# Fitting an antibody to a charged helical surface

A helical surface that mixes acidic, basic and aliphatic side chains poses an awkward problem: a binder must cover the nonpolar patches without stranding the charges beside them. The target here, a cytoplasmic protein from Brucellaceae (possibly one domain of it), presented such a surface to an antibody Fv.

Target sequence: MLSLRQMLDIAIGEVRSMDDLLRKGRMSKPPRPDMWIAQHERIRQHRLQVVKLIEAEIDRRKAEGEAA

Starting antibody: VH: EVQLVESGGGLVQPGGSLRLSCAASGFSVYTDAIHWVRQAPGKGLEWVAYIRTIIGRISYADSVKGRFTISADTSKNTAYLQMNSLRAEDTAVYYCARGGLLSDFDLDYWGQGTLVTVSS VL: DIQMTQSPSSLSASVGDRVTITCRASQSIGNNLAWYQQKPGKAPKLLIYSASRLQSGVPSRFSGSRSGTDFTLTISSLQPEDFATYYCQQDNSPPYTATFGQGTKVEIK

All structures and outcomes below came from prediction rather than measurement and may not reflect real binding. Numbering is sequential along each chain, and residues given without a heavy-chain or light-chain label belong to the target. Each round began from the parent sequence, meaning the best design so far.

## Round 1

Heavy-chain serine 28 was changed to phenylalanine, isoleucine 54 to valine and isoleucine 55 to leucine. The starting antibody had no reliably modelled position on the target, so its contacts were unknown. The mutations impaired predicted binding and were dropped. The variant could not be placed either, leaving the decline unexplained.

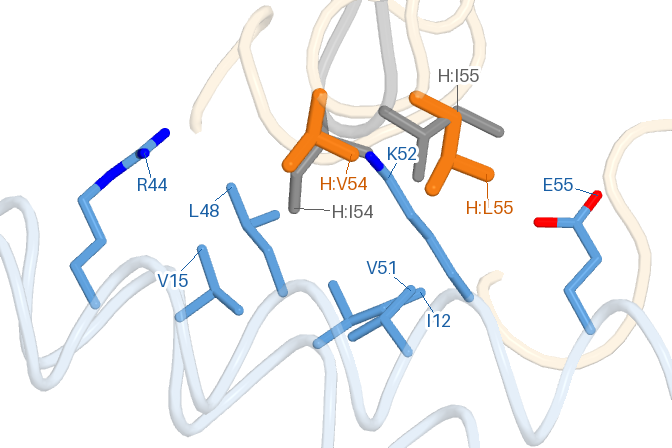
Heavy-chain isoleucine 54 to valine and isoleucine 55 to leucine near target Leu48 and Val51, with old side chains gray, new ones orange and target residues blue. These views use one predicted model apiece and draw its polar contacts as dashes; some don't hold up in repeat predictions, and the text doesn't count them.

## Round 2

Heavy-chain isoleucine 55 went to tyrosine, glycine 56 to arginine and leucine 102 to phenylalanine, again with no known prior contacts. The predicted effect was much stronger binding, and this variant became the parent sequence.

Heavy-chain Tyr55 lay against target Leu48 and Lys52 and hydrogen-bonded to Glu55. Heavy-chain Arg56 formed salt bridges with Asp19 and Glu41 while resting against the like-charged Arg44, and heavy-chain Phe102 met Asp59. Charge pairing and broader aromatic surfaces probably settled the antibody in place, although no single mutation could be credited.

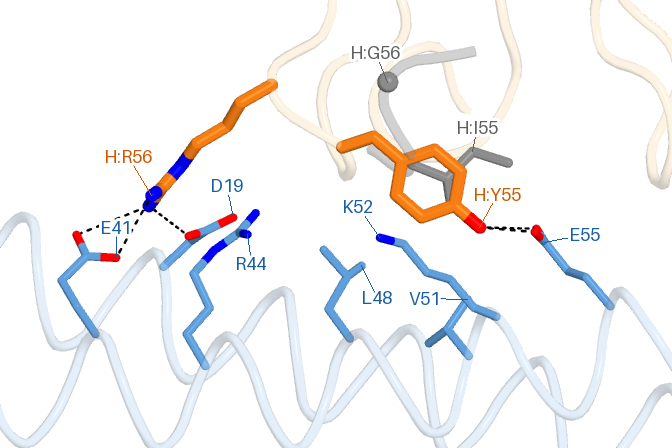
Heavy-chain isoleucine 55 to tyrosine and glycine 56 to arginine, with target Asp19, Glu41, Leu48 and Glu55.

## Round 3

Heavy-chain tyrosine 30 was mutated to glutamine and tyrosine 55 to asparagine. The first had covered target Ile12 and Arg16, hydrogen-bonding to Asp19 and the Arg16 backbone; the second had engaged Leu48, Lys52 and Glu55. The variant's modelled hold was far weaker, and it was discarded. No dependable complex emerged. Amides can hydrogen-bond, but presumably could not replace the packing of two rings.

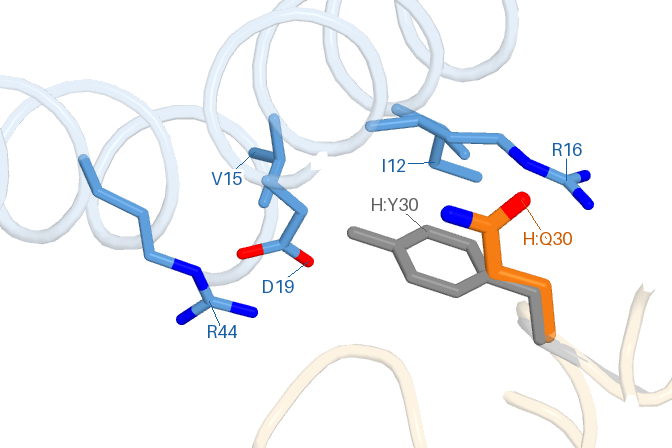
Heavy-chain tyrosine 30 to glutamine, overlaid on the parent complex near target Ile12, Arg16 and Asp19.

## Round 4

Heavy-chain tyrosine 30 to glutamine was paired with heavy-chain arginine 56 to histidine, replacing the ring on target Ile12 and Arg16 and the partner of Asp19 and Glu41. By the model's reckoning, this was a far weaker binder than the parent sequence. Its placement was uncertain. Histidine, shorter and mostly neutral, seemed unlikely to bridge both acids, though the missing tyrosine may also have mattered.

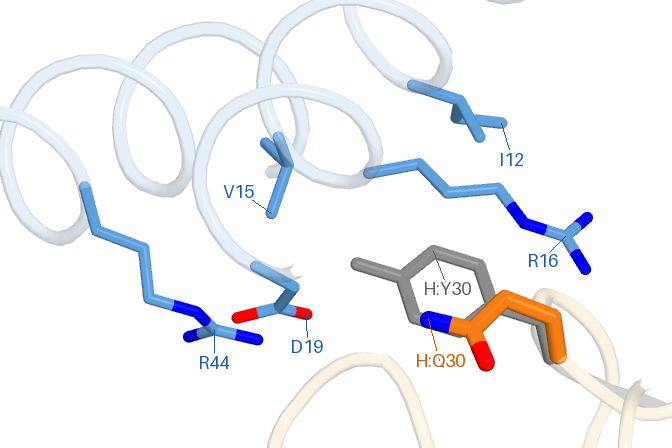
Heavy-chain tyrosine 30 to glutamine, overlaid on the parent complex beside target Ile12, Arg16 and Asp19.

## Round 5

Heavy-chain serine 28 went to aspartate, arginine 52 to glutamate and phenylalanine 102 to leucine. The serine had grazed target Arg16, the arginine had formed a salt bridge with Glu55, and the ring had rested on Asp59. The variant was expected to bind far less tightly and was set aside. It found no convincing orientation, plausibly in part because an acid now stood where Glu55 had met a base.

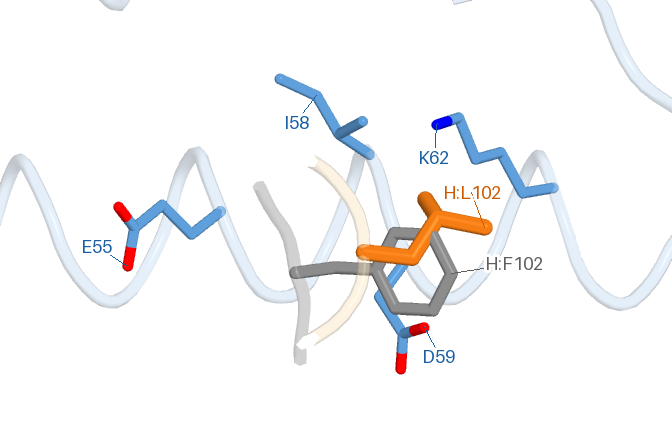
Heavy-chain phenylalanine 102 to leucine, overlaid on the parent complex near target Glu55 and Asp59.

## Round 6

Heavy-chain threonine 31 was changed to serine, leucine 101 to glycine and serine 103 to arginine. The threonine had touched target Ile12, the leucine Leu8 and Ile58, and the old serine nothing consistently. Computed binding was tighter, and all three mutations entered the parent sequence.

Heavy-chain Ser31 kept the Ile12 contact, the glycine only brushed Glu55, and the arginine found no lasting partner. However, heavy-chain Ile54 now reached Val51. A smaller, more flexible residue at heavy-chain position 101 may have let neighbouring loops seat better.

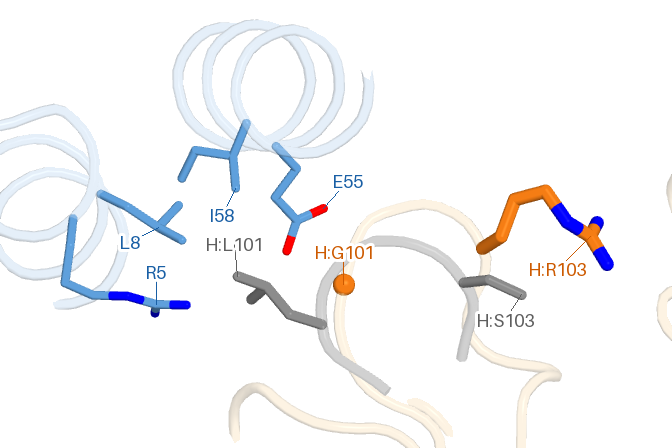
Heavy-chain leucine 101 to glycine and serine 103 to arginine, with target Leu8, Glu55 and Ile58.

## Round 7

Heavy-chain aspartate 32 to tyrosine accompanied light-chain arginine 53 to isoleucine and proline 95 to arginine. Only light-chain Arg53 had made steady contact, lying against target Ala63 and hydrogen-bonding to its backbone. The combination severely impaired predicted binding and was not kept. With no trustworthy complex to inspect, the cause remained open; altered loop shape was one possibility.

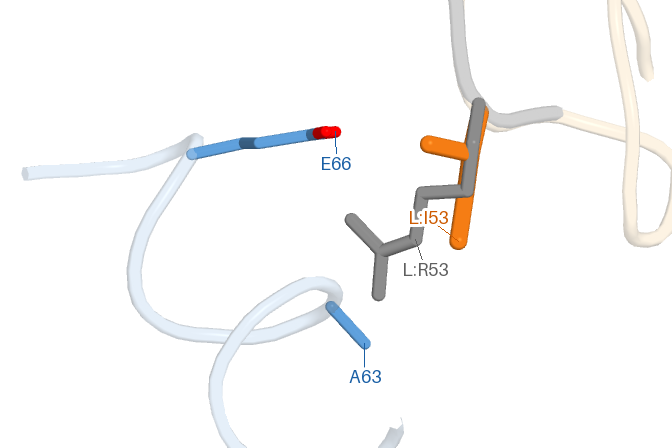
Light-chain arginine 53 to isoleucine, overlaid on the parent complex near target Ala63 and Glu66.

## Round 8

Heavy-chain serine 28 went to proline and light-chain leucine 33 to phenylalanine. The serine had skimmed target Arg16, while the leucine had no regular contact. The expected effect was much weaker binding, so the parent sequence stood.

Neither new residue engaged the target, but the antibody shifted, separating heavy-chain Ile54 from Val51 and heavy-chain Phe102 from Glu55. Heavy-chain Arg57 also left the like-charged Lys52. A stiffer backbone or a bulkier internal side chain may have displaced the loops.

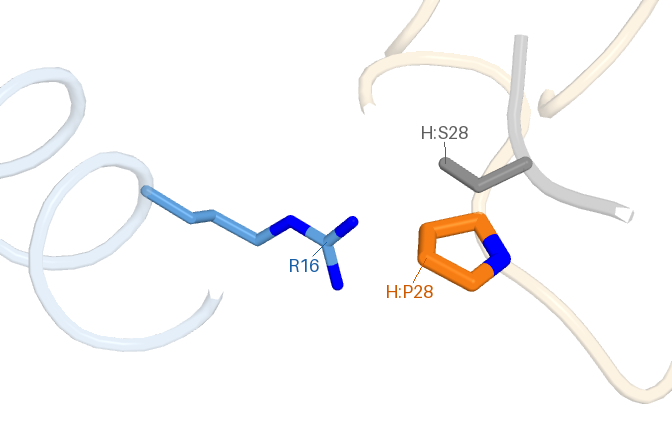
Heavy-chain serine 28 to proline, with target Arg16.

## Round 9

Heavy-chain threonine 53 to arginine and glycine 101 to leucine joined light-chain arginine 53 to isoleucine. The old residues had, respectively, grazed target Arg44, grazed Glu55 and held Ala63. The predicted grip was far weaker, and the variant was dropped. It could not be positioned reliably. Repulsion from Arg44 or restored bulk at heavy-chain position 101 might have contributed.

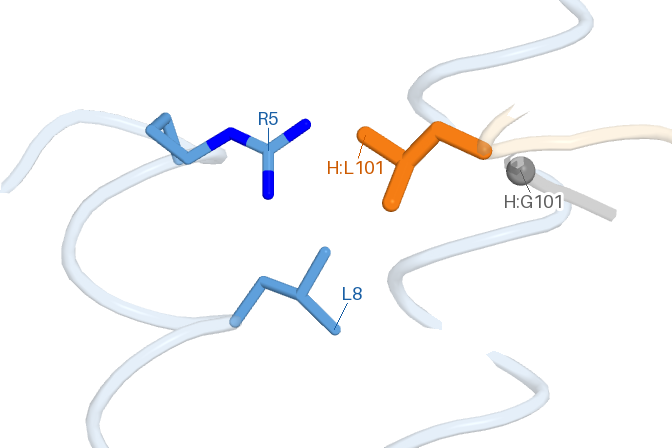
Heavy-chain glycine 101 to leucine, overlaid on the parent complex near target Arg5 and Leu8.

## Round 10

Light-chain arginine 53 was mutated to isoleucine and serine 93 to arginine. The former had contacted target Ala63; the latter had no stable partner. By the model's reckoning, the variant bound about as well as the parent sequence, which was retained.

The isoleucine lost the backbone hydrogen bond but lay against Ala63 and Glu66. Light-chain Arg93 stayed unengaged, while heavy-chain Arg103 gained contact with Asp59. Unless these changes masked a penalty, the isoleucine was probably not the main trouble in rounds 7 and 9.

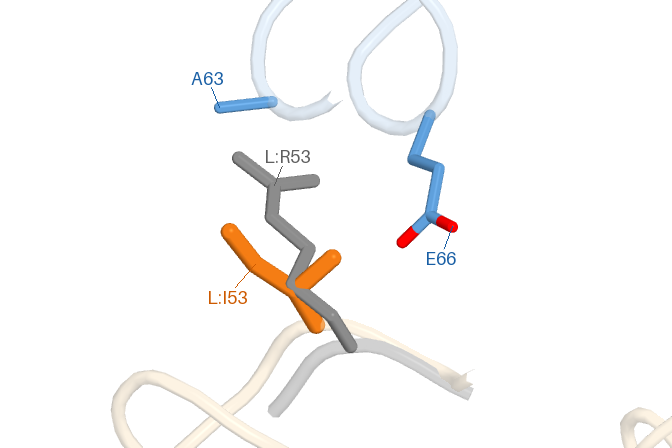
Light-chain arginine 53 to isoleucine, with target Ala63 and Glu66.

## Round 11

Heavy-chain tyrosine 30 went to alanine and isoleucine 54 to lysine, with light-chain tyrosine 49 to proline. The first had covered target Ile12, Arg16 and Asp19. The isoleucine had nestled among Ile12, Val15, Leu48 and Val51, its backbone hydrogen-bonded to Arg44, and the light-chain framework tyrosine had hydrogen-bonded to Glu66.

This variant was predicted to bind far less tightly and was rejected. No clear binding mode remained. A charge on the aliphatic patch, lost aromatic packing or a framework proline could each have been responsible.

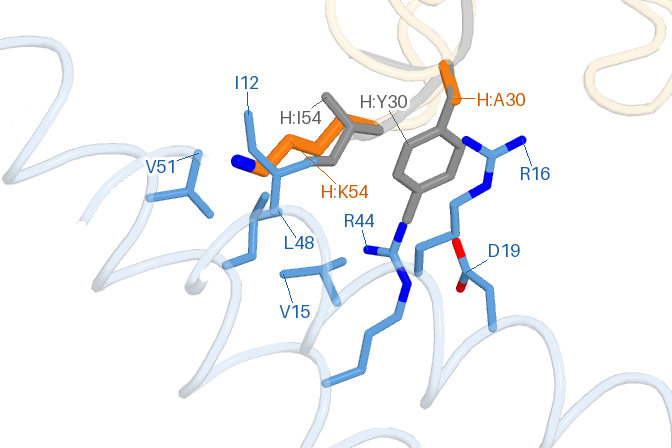
Heavy-chain isoleucine 54 to lysine and tyrosine 30 to alanine, overlaid on the parent complex near target Ile12, Val15, Arg16 and Leu48.

## Round 12

Heavy-chain serine 28 to glycine and arginine 56 to glutamate came with light-chain tyrosine 49 to glycine. The serine had brushed target Arg16, the arginine had bridged Asp19 and Glu41, and the tyrosine had hydrogen-bonded to Glu66. Computed binding was much weaker, leaving the parent sequence unchanged.

Heavy-chain Glu56 still touched Arg44 but faced both acids, which likely repelled it. Neither glycine made steady contact, heavy-chain Phe102 lost Ala56, and light-chain Arg53 no longer rested against Ala63.

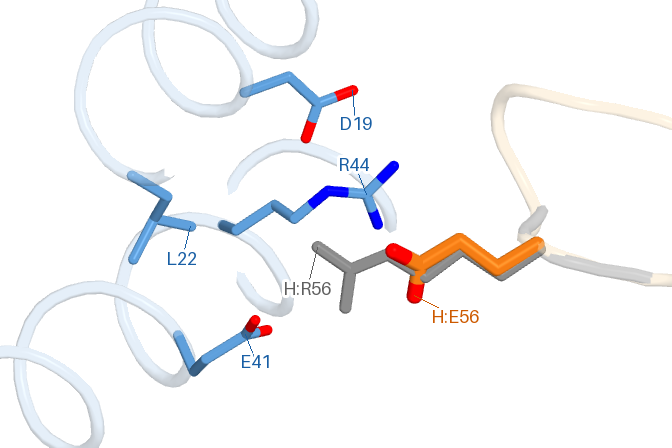
Heavy-chain arginine 56 to glutamate, with target Asp19, Glu41 and Arg44.

## Round 13

Heavy-chain arginine 52 was changed to lysine and light-chain leucine 54 to aspartate. The arginine had paired with target Glu55, and the leucine had only just reached Glu66. The pair greatly impaired modelled binding and was discarded. No credible arrangement was found. Lysine kept the charge but perhaps lacked the necessary hydrogen-bonding geometry; alternatively, Glu66 repelled the aspartate.

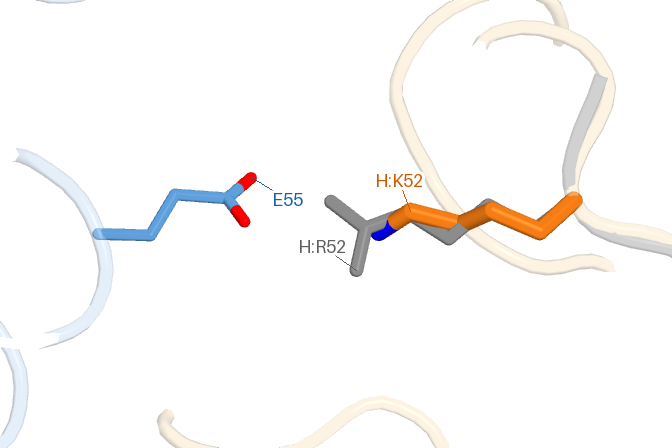
Heavy-chain arginine 52 to lysine, overlaid on the parent complex beside target Glu55.

## Round 14

Heavy-chain serine 28 went to tryptophan, tyrosine 55 to aspartate and phenylalanine 102 to arginine. The serine had bordered target Arg16; the tyrosine had engaged Leu48, Lys52 and Glu55; the phenylalanine had spanned Glu55, Ala56 and Asp59. The predicted effect was far weaker binding, and nothing was carried forward.

The antibody docked differently, with the tryptophan on Asp19, the aspartate against Leu8, Ile12 and Glu55, and the arginine on Ile10. The two lost rings had probably helped fix its orientation.

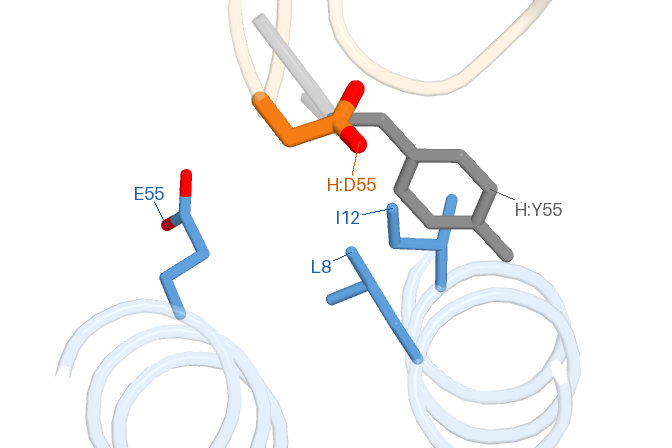
Heavy-chain tyrosine 55 to aspartate near target Leu8, Ile12 and Glu55, with the parent overlaid on the variant.

## Round 15

Heavy-chain arginine 56 was mutated to glycine, phenylalanine 102 to leucine and aspartate 104 to serine. The arginine had bridged target Asp19 and Glu41, the ring had covered Glu55, Ala56 and Asp59, and the aspartate had no persistent contact. The modelled hold was far weaker, and the parent sequence stayed.

Neither glycine nor serine engaged the target, while the leucine touched Ala56 and hydrogen-bonded through its backbone to Asp59. Lost salt bridges and reduced packing were the likeliest explanation.

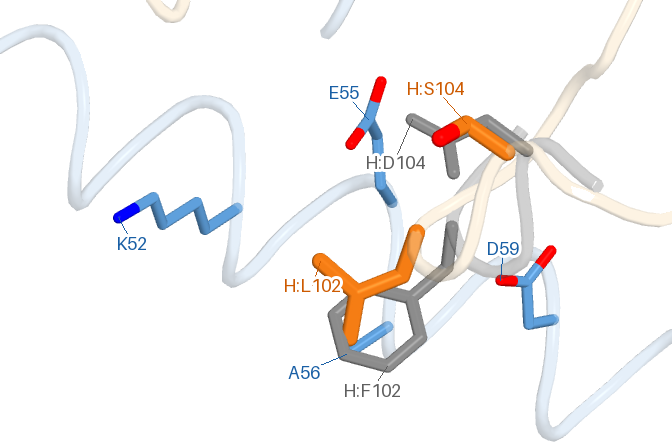
Heavy-chain phenylalanine 102 to leucine and aspartate 104 to serine, with target Glu55, Ala56 and Asp59.

## Round 16

Heavy-chain threonine 53 and isoleucine 54 both went to leucine, and light-chain arginine 53 to asparagine. They had respectively skimmed target Arg44, covered the aliphatic patch around Val15 and Leu48, and contacted Ala63. The model judged this a much weaker binder, and it was dropped. Its position was unresolved. The patch may have required isoleucine's shape as well as its hydrophobicity, but that mutation was not isolated.

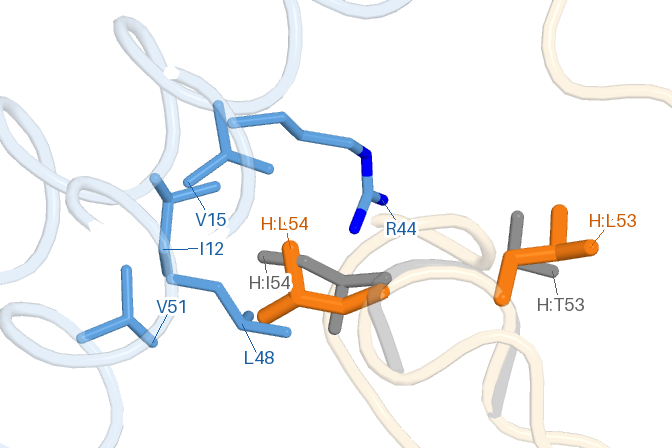
Heavy-chain threonine 53 and isoleucine 54 to leucine, overlaid on the parent complex near target Val15, Arg44 and Leu48.

## Round 17

Light-chain serine 93 and tyrosine 96 were both changed to arginine. Neither had touched the target steadily. The variant was expected to bind more tightly and became the parent sequence.

Neither arginine made lasting contact, but heavy-chain Arg103 settled against Asp59. That contact had also appeared in round 10 without benefit, so it did not fully explain the gain. Longer-range attraction to the target's acids may have helped.

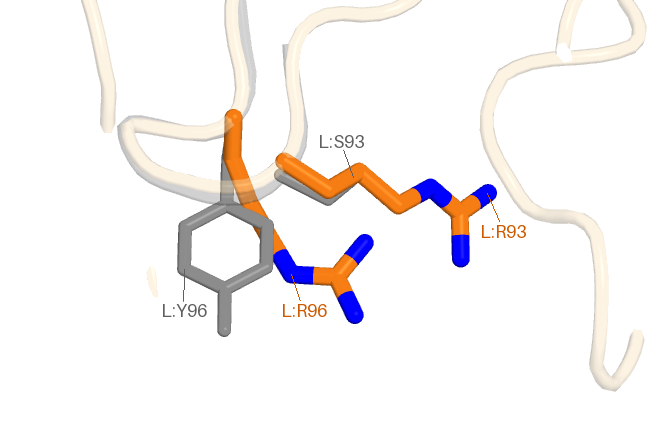
Light-chain serine 93 and tyrosine 96 to arginine, with no target residue near enough to draw.

## Round 18

Heavy-chain arginine 56 went to aspartate, glycine 101 to arginine and phenylalanine 102 to methionine. The arginine had paired with target Asp19 and Glu41, the glycine had grazed Glu55, and the ring had spanned Glu55, Ala56 and Asp59. Computed binding was far weaker, and the mutations were not kept.

The aspartate formed a salt bridge with Arg44. The new arginine paired with Asp9 and touched Ile12 but lay near the like-charged Arg5, and the methionine met Arg5, Leu8 and Ile58. Heavy-chain Ile54 lost Val51, and heavy-chain Arg103 lost Asp59. The new ion pairs apparently did not repay the contacts surrendered.

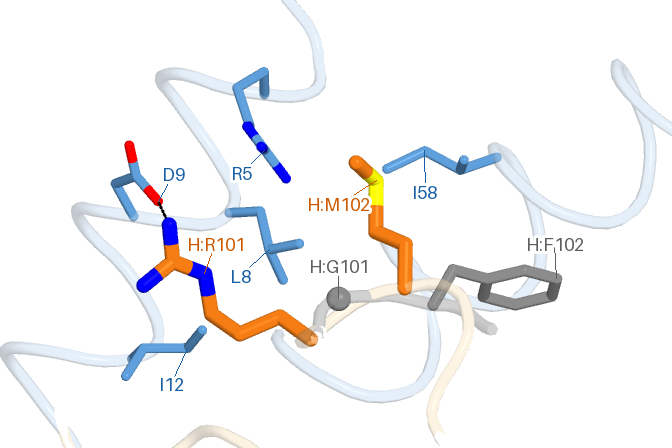
Heavy-chain glycine 101 to arginine and phenylalanine 102 to methionine near target Arg5, Leu8 and Asp9, with the parent overlaid on the variant.

## What the target asked of a binder

The best design was that of round 17, which also carried the mutations of rounds 2 and 6. It had a confidently modelled interface and far better predicted binding than the start.

Final antibody: VH: EVQLVESGGGLVQPGGSLRLSCAASGFSVYSDAIHWVRQAPGKGLEWVAYIRTIYRRISYADSVKGRFTISADTSKNTAYLQMNSLRAEDTAVYYCARGGGFRDFDLDYWGQGTLVTVSS VL: DIQMTQSPSSLSASVGDRVTITCRASQSIGNNLAWYQQKPGKAPKLLIYSASRLQSGVPSRFSGSRSGTDFTLTISSLQPEDFATYYCQQDNRPPRTATFGQGTKVEIK

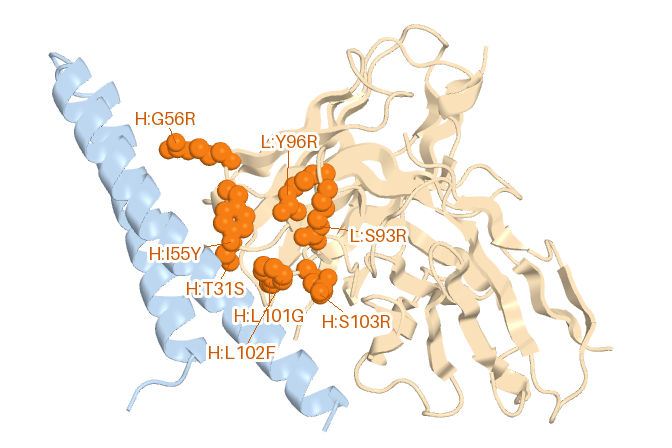
The whole final complex, with the target pale blue, the binder pale orange and side chains that differ from the start as orange spheres.

The predictions favored heavy-chain isoleucine 54 on the aliphatic patch of target Ile12, Val15, Leu48 and Val51, supported by aromatic rings. Heavy-chain Tyr30 and Tyr55 combined packing with hydrogen bonds to Asp19 and Glu55 respectively, and heavy-chain Phe102 covered Glu55, Ala56 and Asp59.

They also favored arginines opposite the target's acids: heavy-chain Arg52 at Glu55, heavy-chain Arg56 at Asp19 and Glu41, and heavy-chain Arg103 in a salt bridge with Asp59. Light-chain Tyr49 added hydrogen bonds to Lys62 and Glu66. Small residues at heavy-chain positions 31 and 101 and arginines at light-chain positions 93 and 96 accompanied gains.

The predictions disfavored acids at heavy-chain positions 52 and 56, loss of the interface rings, and replacement of heavy-chain Ile54. Even conservative swaps and changes away from the interface appeared in poor variants. Because mutations always came in groups, these preferences rested on combinations and their modelled contacts.